# An antibody Fv against a BON domain-containing protein

The starting design is an antibody Fv modelled against strands and loops of a BON domain-containing protein from Pseudomonadota. Every structure and binding outcome here is a computed prediction, and none comes from an experiment.

Target: MIKPFQDDESATSIGDLSVENSTSAVVISGSLEVTRDKAGLKRARALKQFADAVVEQLEADGDLPDKVATAKAPVEEVDNPFR

Starting design: VH: QVHLQQSGAELLRPGTSVKMSCKASGYTFTEYIIGWTKQRPGHGLEWIGDINPEDGDTNYNEKFKGKATLTADKSSSTAYMQFSSLTSEDSAIYYCARAKKLPGPYTAFRYWGQGTSVTVSS VL: DIILTQDELSNPVTSGESVSISCRSSKSLYKEFVATRLNWFLQRPGQSPQLLIYLVYLRRSGVSDRFSGSGSGTDFTLEISRVKAEDVGVYYCQQILYLPLTFGGGTKLEIK

Backbone model:
Amino acid sequence: MIKPFQDDESATSIGDLSVENSTSAVVISGSLEVTRDKAGLKRARALKQFADAVVEQLEADGDLPDKVATAKAPVEEVDNPFR
Amino acid sequence: QVHLQQSGAELLRPGTSVKMSCKASGYTFTEYIIGWTKQRPGHGLEWIGDINPEDGDTNYNEKFKGKATLTADKSSSTAYMQFSSLTSEDSAIYYCARAKKLPGPYTAFRYWGQGTSVTVSS
Amino acid sequence: DIILTQDELSNPVTSGESVSISCRSSKSLYKEFVATRLNWFLQRPGQSPQLLIYLVYLRRSGVSDRFSGSGSGTDFTLEISRVKAEDVGVYYCQQILYLPLTFGGGTKLEIK
């Protein structure tokens, strides 16, 4: 089980979805097929457990900054309904 | 304490072959791939290929197919690279390095051996 | 094969100055739903390459915050602030998104 933000080398997968840990970010790549069957339920539970762990770590950080201290080149901004 | 210890320097004749080793310690050998990289003076770094020690699956740079053979021995936690039909262009430093192959992507090569110097001279 | 082009630095750098090292890719390293897999290494004289930055901008644990990475698509930059004698060596970018995995030609950093 990956512990979000607690090392910078652990990595795992949920189906075809790749998860890479860093002390400053968790990087999630690819896609995940969640079929409407028992295998899909298992994948959905793994995704939920991972997301909950990420949120728990971020909420527990008493010094969470507005912006992480790494330089990332801006991409052309697009409308994002999740913002 | 992840460590990759490579075999010693080699001085070889053209037309011969060489087998160099990369002994891994401080982690579970079968959980990570071992990649191999060639460095000639003035030519930078070239990826040769990699091997998954768990099942022996390999990926080769097309330039090195038929030239390099990658193997791994789980019982000794050692990866090997063999070069055949040596020429002076094979004179280089060869590095092994550890990464993970996820569905789709490679992770970065974080741990490197110290390098094996190969000199091919007539 | 993806060619990564790194420019030479025109002059040795004065200790304490900042330097930018460029890496240009012959093919965009943008891929939908995939983090851009562009890494930076330092090779000090007589040593193995060491990973500094991965996925464009993530610093490896233990790497000084004087190092930062940026870029997207085909253009990437490694920034080094307050350059020190220990920063001397050759800097390589590497892409690990497409096979074969490729490195840039290297950018030598010297201090005058």
């Amino acid at each position: 089980m990956i512990k979000p933000f607690q090392d910078d080398e652990s990595a795992t997968s949920i189906g075809d979805l790749s998860v890479e840990n860093s002390t400053s970010a968790v990087v999630i790549s690819g896609s995940l097929e969640v079929t409407r069957d028992k295998a899909g339920l298992k994948r959905a539970r793994a995704l939920k457990q991972f997301a909950d762990a990420v949120v728990e770590q971020l909420e527990a950080d008493g010094d969470l900054p507005d912006k992480v201290a790494t330089a990332k080149a801006p991409v052309e901004e697009v409308d994002n309904p999740f913002r | 304490q992840v460590h990759l210890q490579q075999s010693g320097a080699e001085l070889l004749r053209p037309g011969t072959s060489v087998k160099m080793s990369c002994k891994a310690s401080g982690y579970t050998f079968t959980e990570y791939i071992i990649g191999w990289t060639k460095q000639r003076p003035g030519h930078g770094l070239e990826w040769i290929g990699d091997i998954n020690p768990e099942d022996g699956d390999t990926n080769y740079n097309e330039k090195f197919k038929g030239k390099a053979t990658l193997t791994a021995d789980k019982s000794s936690s050692t990866a090997y690279m063999q070069f055949s039909s040596l020429t002076s262009e094979d004179s280089a430093i060869y590095y092994c390095a550890r990464a993970k192959k996820l569905p789709g992507p490679y992770t970065a090569f974080r741990y490197w051996g110290q390098g094996t110097s190969v000199t091919v001279s007539s | 094969d993806i060619i990564l082009t790194q420019d030479e630095l025109s002059n040795p750098v004065t200790s304490g100055e900042s330097v930018s090292i460029s890496c240009r890719s012959s093919k965009s390293l943008y891929k939908e739903f995939v983090a851009t897999r562009l890494n930076w290494f330092l090779q000090r004289p007589g040593q193995s390459p060491q990973l500094l930055i991965y996925l464009v901008y993530l610093r490896r644990s233990g790497v000084s915050d004087r190092f930062s990475g940026s870029g997207s698509g085909t253009d990437f930059t490694l920034e080094i602030s307050r350059v020190k004698a220990e920063d001397v060596g050759v800097y390589y970018c590497q892409q690990i998104l497409y096979l074969p995995l490729t490195f840039g030609g290297g950018t030598k950093l010297e201090i005058k």

Residues are numbered sequentially along each chain, without an antibody numbering scheme. In CDR-H3, heavy-chain K100, L102, P103 and T107 cover the target from A11 to E20, while heavy-chain R110 and Y111 meet its acidic D8 and E9. Light-chain F33, A35 and R37 of CDR-L1 engage target G30, S29 and E20. CDR-L2 reaches target D8, S22, V27 and K72.

## Light-chain Y54->W and Y57->E

With light-chain Y54->W and Y57->E, predicted binding improves relative to the starting design. Light-chain Y54, a framework residue, hydrogen-bonds to the backbone of target D8. The pose shifts in the variant, and the tryptophan lies against target E20, N21 and S22. In CDR-L2, light-chain Y57 rests on target K72, which the glutamate only grazes.

The broad indole ring may supply the gain, although neither mutation is tested alone. Both are carried forward in the incumbent, the best design so far.

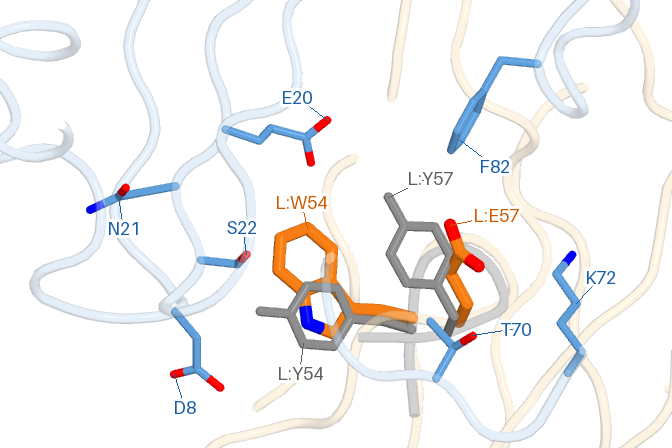
Light-chain Y54->W and Y57->E near target D8, E20, N21, S22 and K72, with old side chains gray, new ones orange and target residues blue. Throughout, dashed lines are the polar contacts of just the one model drawn; some don't hold up in repeat predictions, and the text doesn't count them.

## Light-chain K31->E and W54->H

After light-chain K31->E and W54->H, predicted affinity is far lower than the incumbent's. Light-chain position 31 in CDR-L1 has no lasting target contact with either side chain. The histidine gives up tryptophan's contacts with target E20, N21 and S22 and just brushes D8.

The shifted pose adds contacts, including a salt bridge from heavy-chain R110 to target D8, but these apparently cannot make up for the smaller ring. The incumbent stays.

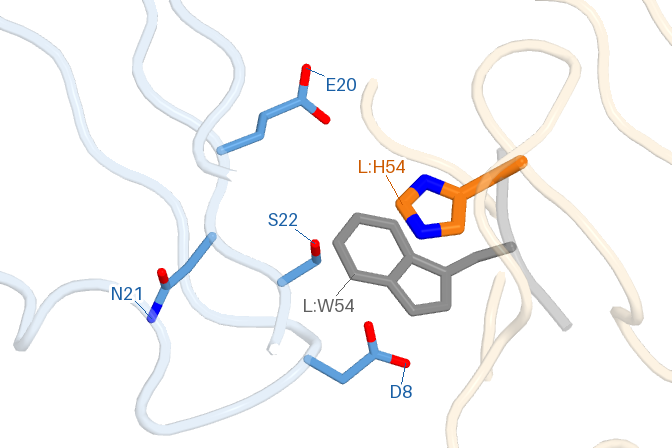
Light-chain W54->H with target D8, E20, N21 and S22.

## Heavy-chain Y111->F and light-chain W54->D

Once heavy-chain Y111->F and light-chain W54->D are introduced, the modelled interaction weakens sharply. Phenylalanine still lies against target E9 but lacks the hydroxyl that hydrogen-bonds to it. Aspartate replaces tryptophan's broad contact with a negative charge near target E20, a likely source of repulsion.

As the pose moves, light-chain R60 gains a salt bridge to target D8, while light-chain A35 loses its bond to target S29. Neither mutation is kept.

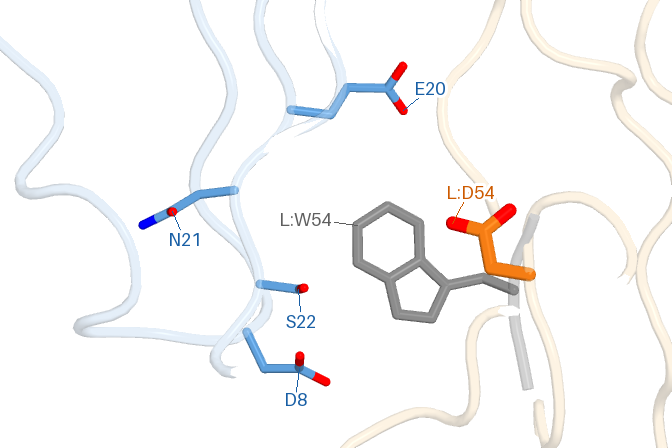
Light-chain W54->D with target D8, E20, N21 and S22.

## Heavy-chain P103->Y and light-chain L58->I

The variant with heavy-chain P103->Y and light-chain L58->I is expected to bind less avidly than the incumbent. Proline fits against target S13 and D16, and its backbone hydrogen-bonds to S18. In a shifted pose, tyrosine keeps the D16 and S18 contacts and bonds to S13 through its backbone. Light-chain position 58 in CDR-L2 only skims the target around S22 and V27 either way.

These contacts do not readily explain the loss. Both mutations are dropped.

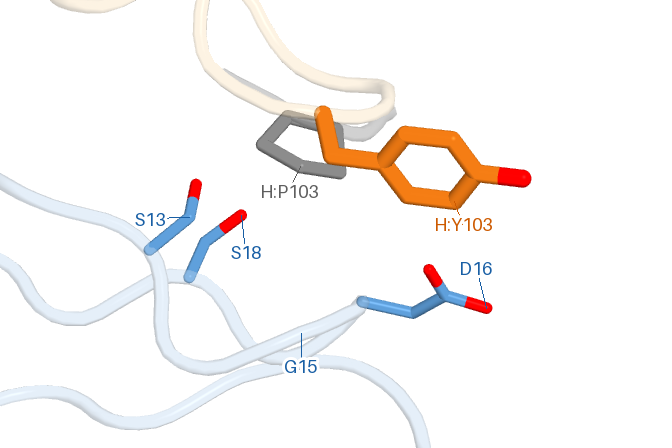
Heavy-chain P103->Y with target S13, G15, D16 and S18.

## Light-chain L101->F

Applied to the incumbent, light-chain L101->F is predicted to benefit binding. Neither leucine nor phenylalanine at this CDR-L3 position holds a contact with the target, so the interface offers no direct explanation. The larger aromatic side chain might support neighbouring binder loops. This variant becomes the incumbent.

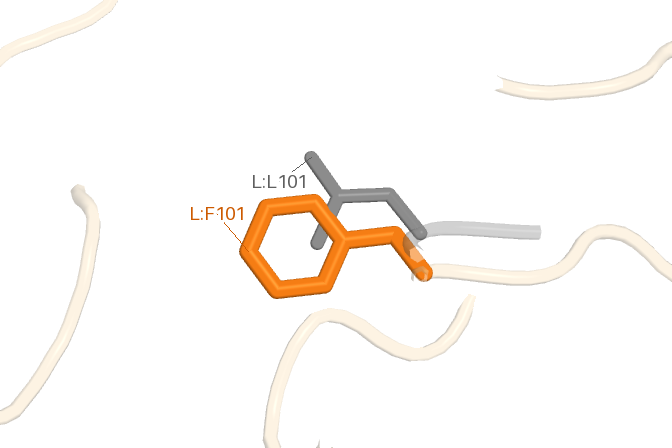
Light-chain L101->F, with no target residue close enough to draw.

## Heavy-chain L102->S and light-chain V34->L

With heavy-chain L102->S and light-chain V34->L, predicted binding deteriorates greatly. Heavy-chain L102 spans target A11, T12, S18 and E20, whereas the short, polar serine scarcely reaches A11 and S18. Light-chain position 34 in CDR-L1 stays in marginal contact with target S29.

Heavy-chain P103 also loses its hold on target D16 and S18, although heavy-chain R98 gains a salt bridge to target E9. Leucine's bulk probably helps seat this part of CDR-H3. The incumbent stands.

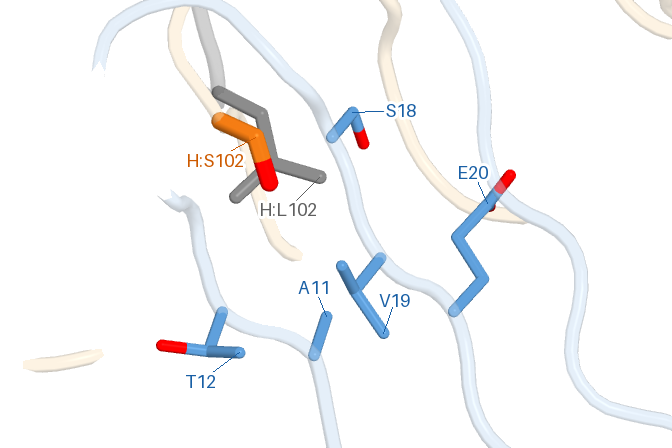
Heavy-chain L102->S with target A11, T12, S18, V19 and E20.

## Heavy-chain L102->H and P103->H

After heavy-chain L102->H and P103->H, computed affinity is much lower. Heavy-chain H102 still meets target A11 and T12 and adds a hydrogen bond to the A11 backbone, but no longer covers S18 and E20. Heavy-chain H103 trades proline's contacts for a faint touch on target S13 and G15.

The new polar bond seems a poor exchange for the close fit of two nonpolar side chains. Neither mutation is retained.

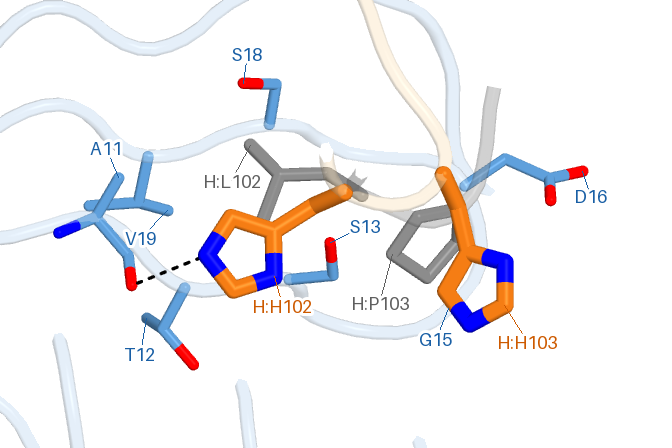
Heavy-chain L102->H and P103->H with target A11, T12, S13, G15, D16 and S18.

## Heavy-chain P103->L and light-chain S61->K

Once heavy-chain P103->L and light-chain S61->K are introduced, the predicted interaction weakens. Leucine sits only loosely by target S13, G15, D16 and S18, without proline's backbone hydrogen bond. In CDR-L2, lysine keeps the backbone bond to target D8 but replaces serine's side-chain bond with simple contact. Light-chain R37 also loses its bond to target S29.

Nonpolar character alone may not substitute for proline's shape, though either mutation could be responsible. Both are discarded.

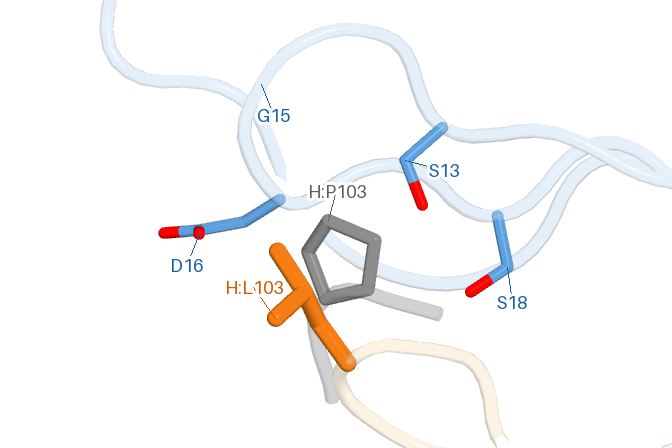
Heavy-chain P103->L with target S13, G15, D16 and S18.

## Light-chain V34->I

The light-chain V34->I variant is expected to bind about as well as the incumbent. Valine grazes target S29, and isoleucine, one carbon larger, grazes both S29 and G30. Such peripheral contact appears to count for little, and valine stays.

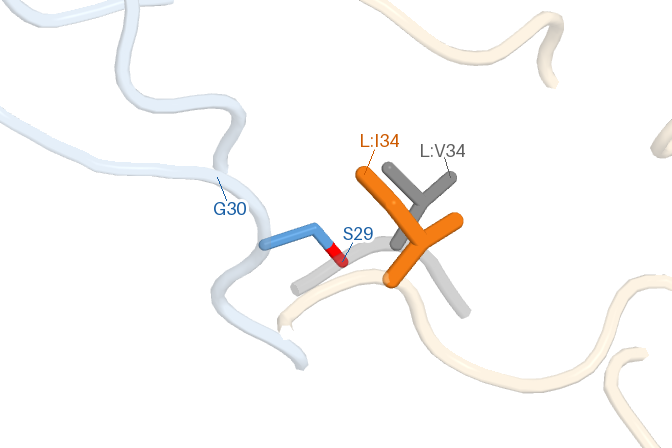
Light-chain V34->I with target S29 and G30.

## Heavy-chain P103->Y and light-chain F33->H

Applied together, heavy-chain P103->Y and light-chain F33->H are predicted to be detrimental to binding. Tyrosine keeps contact with target D16, but its backbone bonds to S13 instead of S18. Histidine preserves both phenylalanine's contact with target G30 and the hydrogen bond between their backbones. The bond from light-chain R37 to target S29 is lost.

With the G30 contacts intact, losing proline is the likelier cause. The incumbent is unchanged.

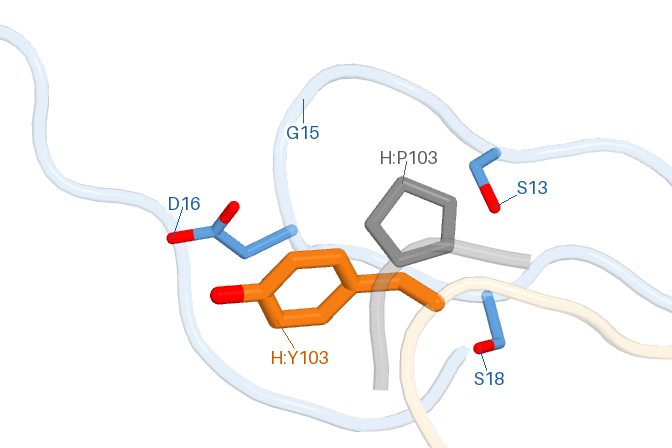
Heavy-chain P103->Y with target S13, G15, D16 and S18.

## Heavy-chain P103->H and light-chain F33->T

With heavy-chain P103->H and light-chain F33->T, modelled binding deteriorates relative to the incumbent. The histidine residue bonds to target S13 and the G15 backbone, giving up D16 and S18. Threonine maintains the contacts with target G30. Heavy-chain T107 leaves target E20, and light-chain R37 loses its bond to target S29.

Proline's ring restricts the backbone and may hold CDR-H3 in a shape that suits this surface. Neither mutation is carried forward.

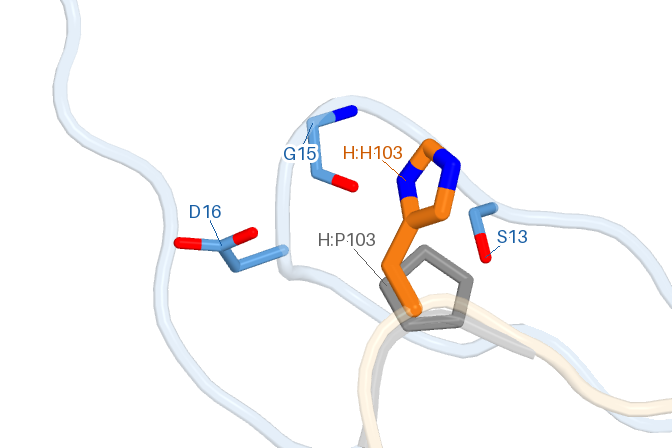
Heavy-chain P103->H with target S13, G15 and D16, the old binder superimposed on the new pose.

## Heavy-chain N52->D

After heavy-chain N52->D, predicted affinity is about the same. This CDR-H2 position makes no persistent target contact as asparagine or aspartate, which may be why the added negative charge is tolerated. The incumbent keeps asparagine.

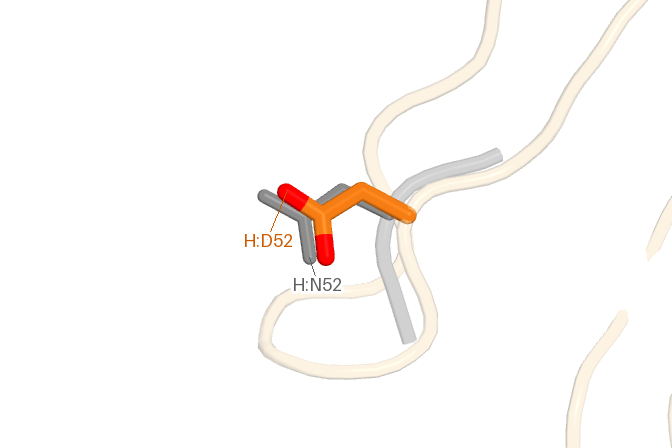
Heavy-chain N52->D, with no target residue near enough to show.

## Heavy-chain R110->N and light-chain R60->N

Once heavy-chain R110->N and light-chain R60->N are introduced, the computed interaction weakens severely. In the incumbent, heavy-chain R110 hydrogen-bonds to the backbone of target D8 and lies along E9, while light-chain R60 in CDR-L2 only just reaches target D8.

The variant cannot be placed reliably on the target, so its contacts are unknown. Removing two long, positive side chains beside an acidic loop is a plausible cause. Both arginines stay.

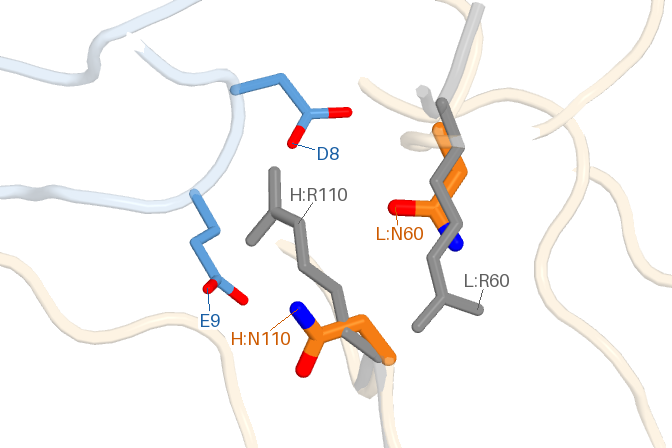
Heavy-chain R110->N and light-chain R60->N with target D8 and E9, the variant superimposed on the earlier design's pose.

## Heavy-chain P105->V and light-chain E32->P

The variant with heavy-chain P105->V and light-chain E32->P is expected to bind more avidly than the incumbent. In CDR-H3, proline rests against target S18, whereas valine only brushes S18 and S29. Light-chain position 32 in CDR-L1 has no stable target contact before or after.

The pose shifts, parting heavy-chain L102 from target E20 and breaking the bond from light-chain R37 to target S29. The contacts do not explain the gain, which might come from altered loop shapes as one proline is removed and another added. Both mutations enter the incumbent.

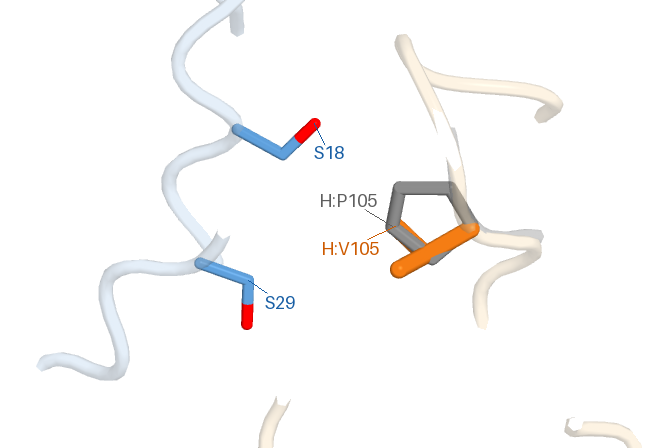
Heavy-chain P105->V with target S18 and S29.

## Heavy-chain Y106->N

Applied to this incumbent, heavy-chain Y106->N is predicted to be roughly neutral for binding. The CDR-H3 tyrosine makes only glancing contact with target E20, and asparagine has none that lasts. Heavy-chain L102 regains target E20, and light-chain R59 bonds to the backbone of target T70. The ring seems dispensable, but the mutation is not adopted.

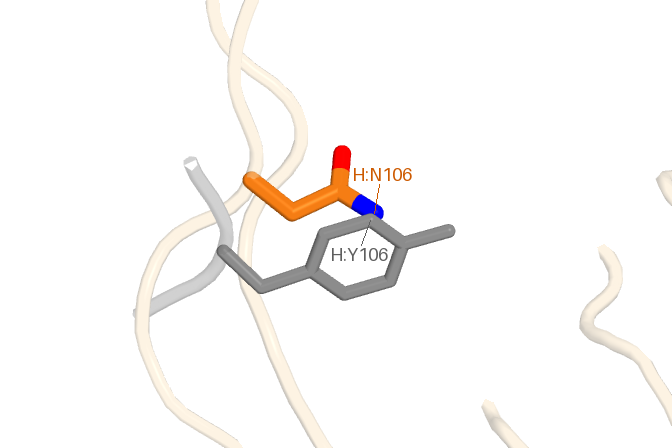
Heavy-chain Y106->N, with no target residue close enough to appear.

## Light-chain W54->R

With light-chain W54->R, predicted binding remains essentially unchanged. Tryptophan's contacts with target E20, N21 and S22 give way to hydrogen bonds from arginine to the backbones of target D8 and N21. In the shifted pose, heavy-chain R110 gains a salt bridge to target D8.

These polar contacts appear to offset the loss of the ring, so the position need not be aromatic. The incumbent retains tryptophan.

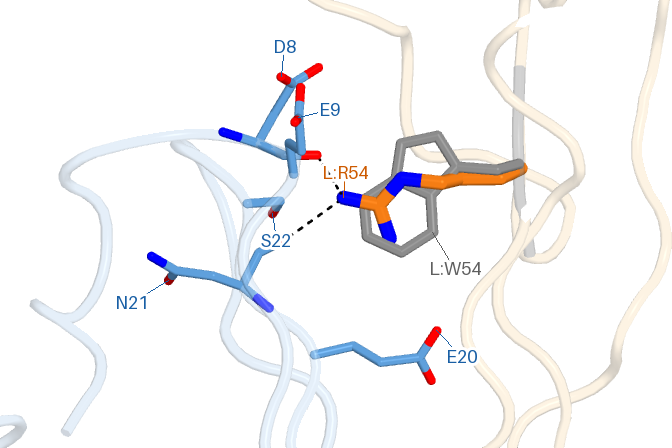
Light-chain W54->R with target D8, E9, E20, N21 and S22.

## Light-chain A35->L

After light-chain A35->L, modelled affinity is lower. This CDR-L1 alanine hydrogen-bonds through its backbone to target S29, whereas leucine leans on S29 without that bond. The pose moves, bringing heavy-chain K100 and L102 against target A11 and E20 but costing light-chain S61 its side-chain bond to target D8.

The extra bulk probably keeps the loop backbone from approaching closely. Alanine stays.

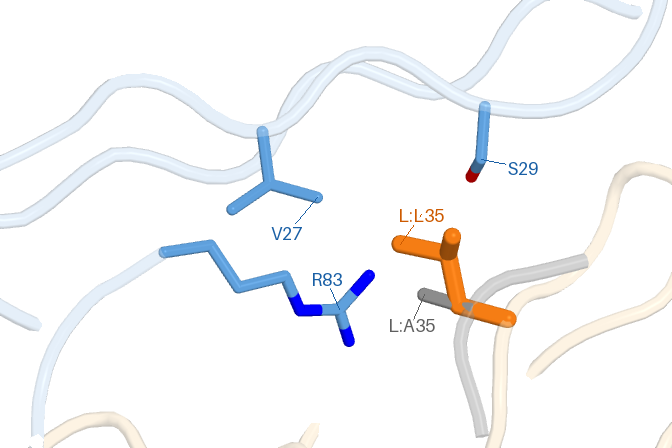
Light-chain A35->L with target V27, S29 and R83, the old binder superimposed on the new pose.

## The resulting design

The best design overall carries heavy-chain P105->V and light-chain E32->P, Y54->W, Y57->E and L101->F. It is predicted to bind far better than the starting design, and its interface is modelled with confidence.

Final design: VH: QVHLQQSGAELLRPGTSVKMSCKASGYTFTEYIIGWTKQRPGHGLEWIGDINPEDGDTNYNEKFKGKATLTADKSSSTAYMQFSSLTSEDSAIYYCARAKKLPGVYTAFRYWGQGTSVTVSS VL: DIILTQDELSNPVTSGESVSISCRSSKSLYKPFVATRLNWFLQRPGQSPQLLIWLVELRRSGVSDRFSGSGSGTDFTLEISRVKAEDVGVYYCQQILYLPFTFGGGTKLEIK

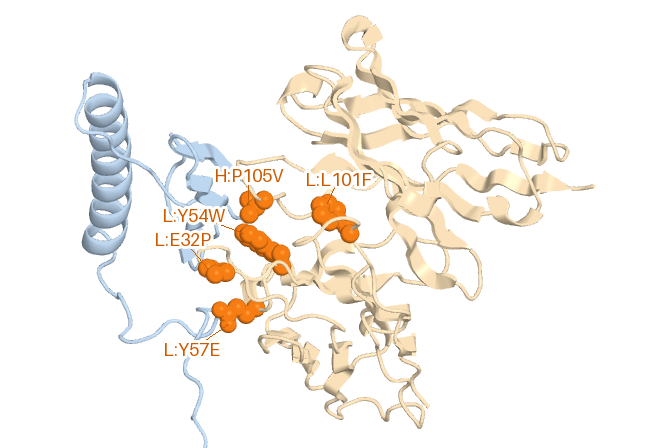
The whole final complex, with the target pale blue, the binder pale orange and side chains that differ from the start as orange spheres.

## What this target wants from a binder

Along target A11 to S18, the predictions favor a close nonpolar fit from leucine at heavy-chain 102 and proline at heavy-chain 103. Every variant replacing either fares worse, though each carries two mutations. Beside target D8 and E9, they favor positive charge and hydrogen-bond donors, supplied by heavy-chain R110 and Y111 and light-chain R60 and S61. That evidence also comes from paired mutations.

Near target E20 to S22, the predictions favor a side chain with reach at light-chain 54, either tryptophan for surface contact or arginine for bonds to the target backbone. Light-chain 35 does better small, with its backbone bonded to target S29. The final interface also keeps heavy-chain K100 bonded to target A11 and light-chain R37 salt-bridged to target E20, although neither is tested by mutation.

Changes with little direct contact matter too, as the predictions favor light-chain F101 and the pair of heavy-chain V105 and light-chain P32. They argue against aspartate or histidine at light-chain 54, serine or histidine at heavy-chain 102, leucine's bulk at light-chain 35, and stripping the arginines that face the target's acidic loop.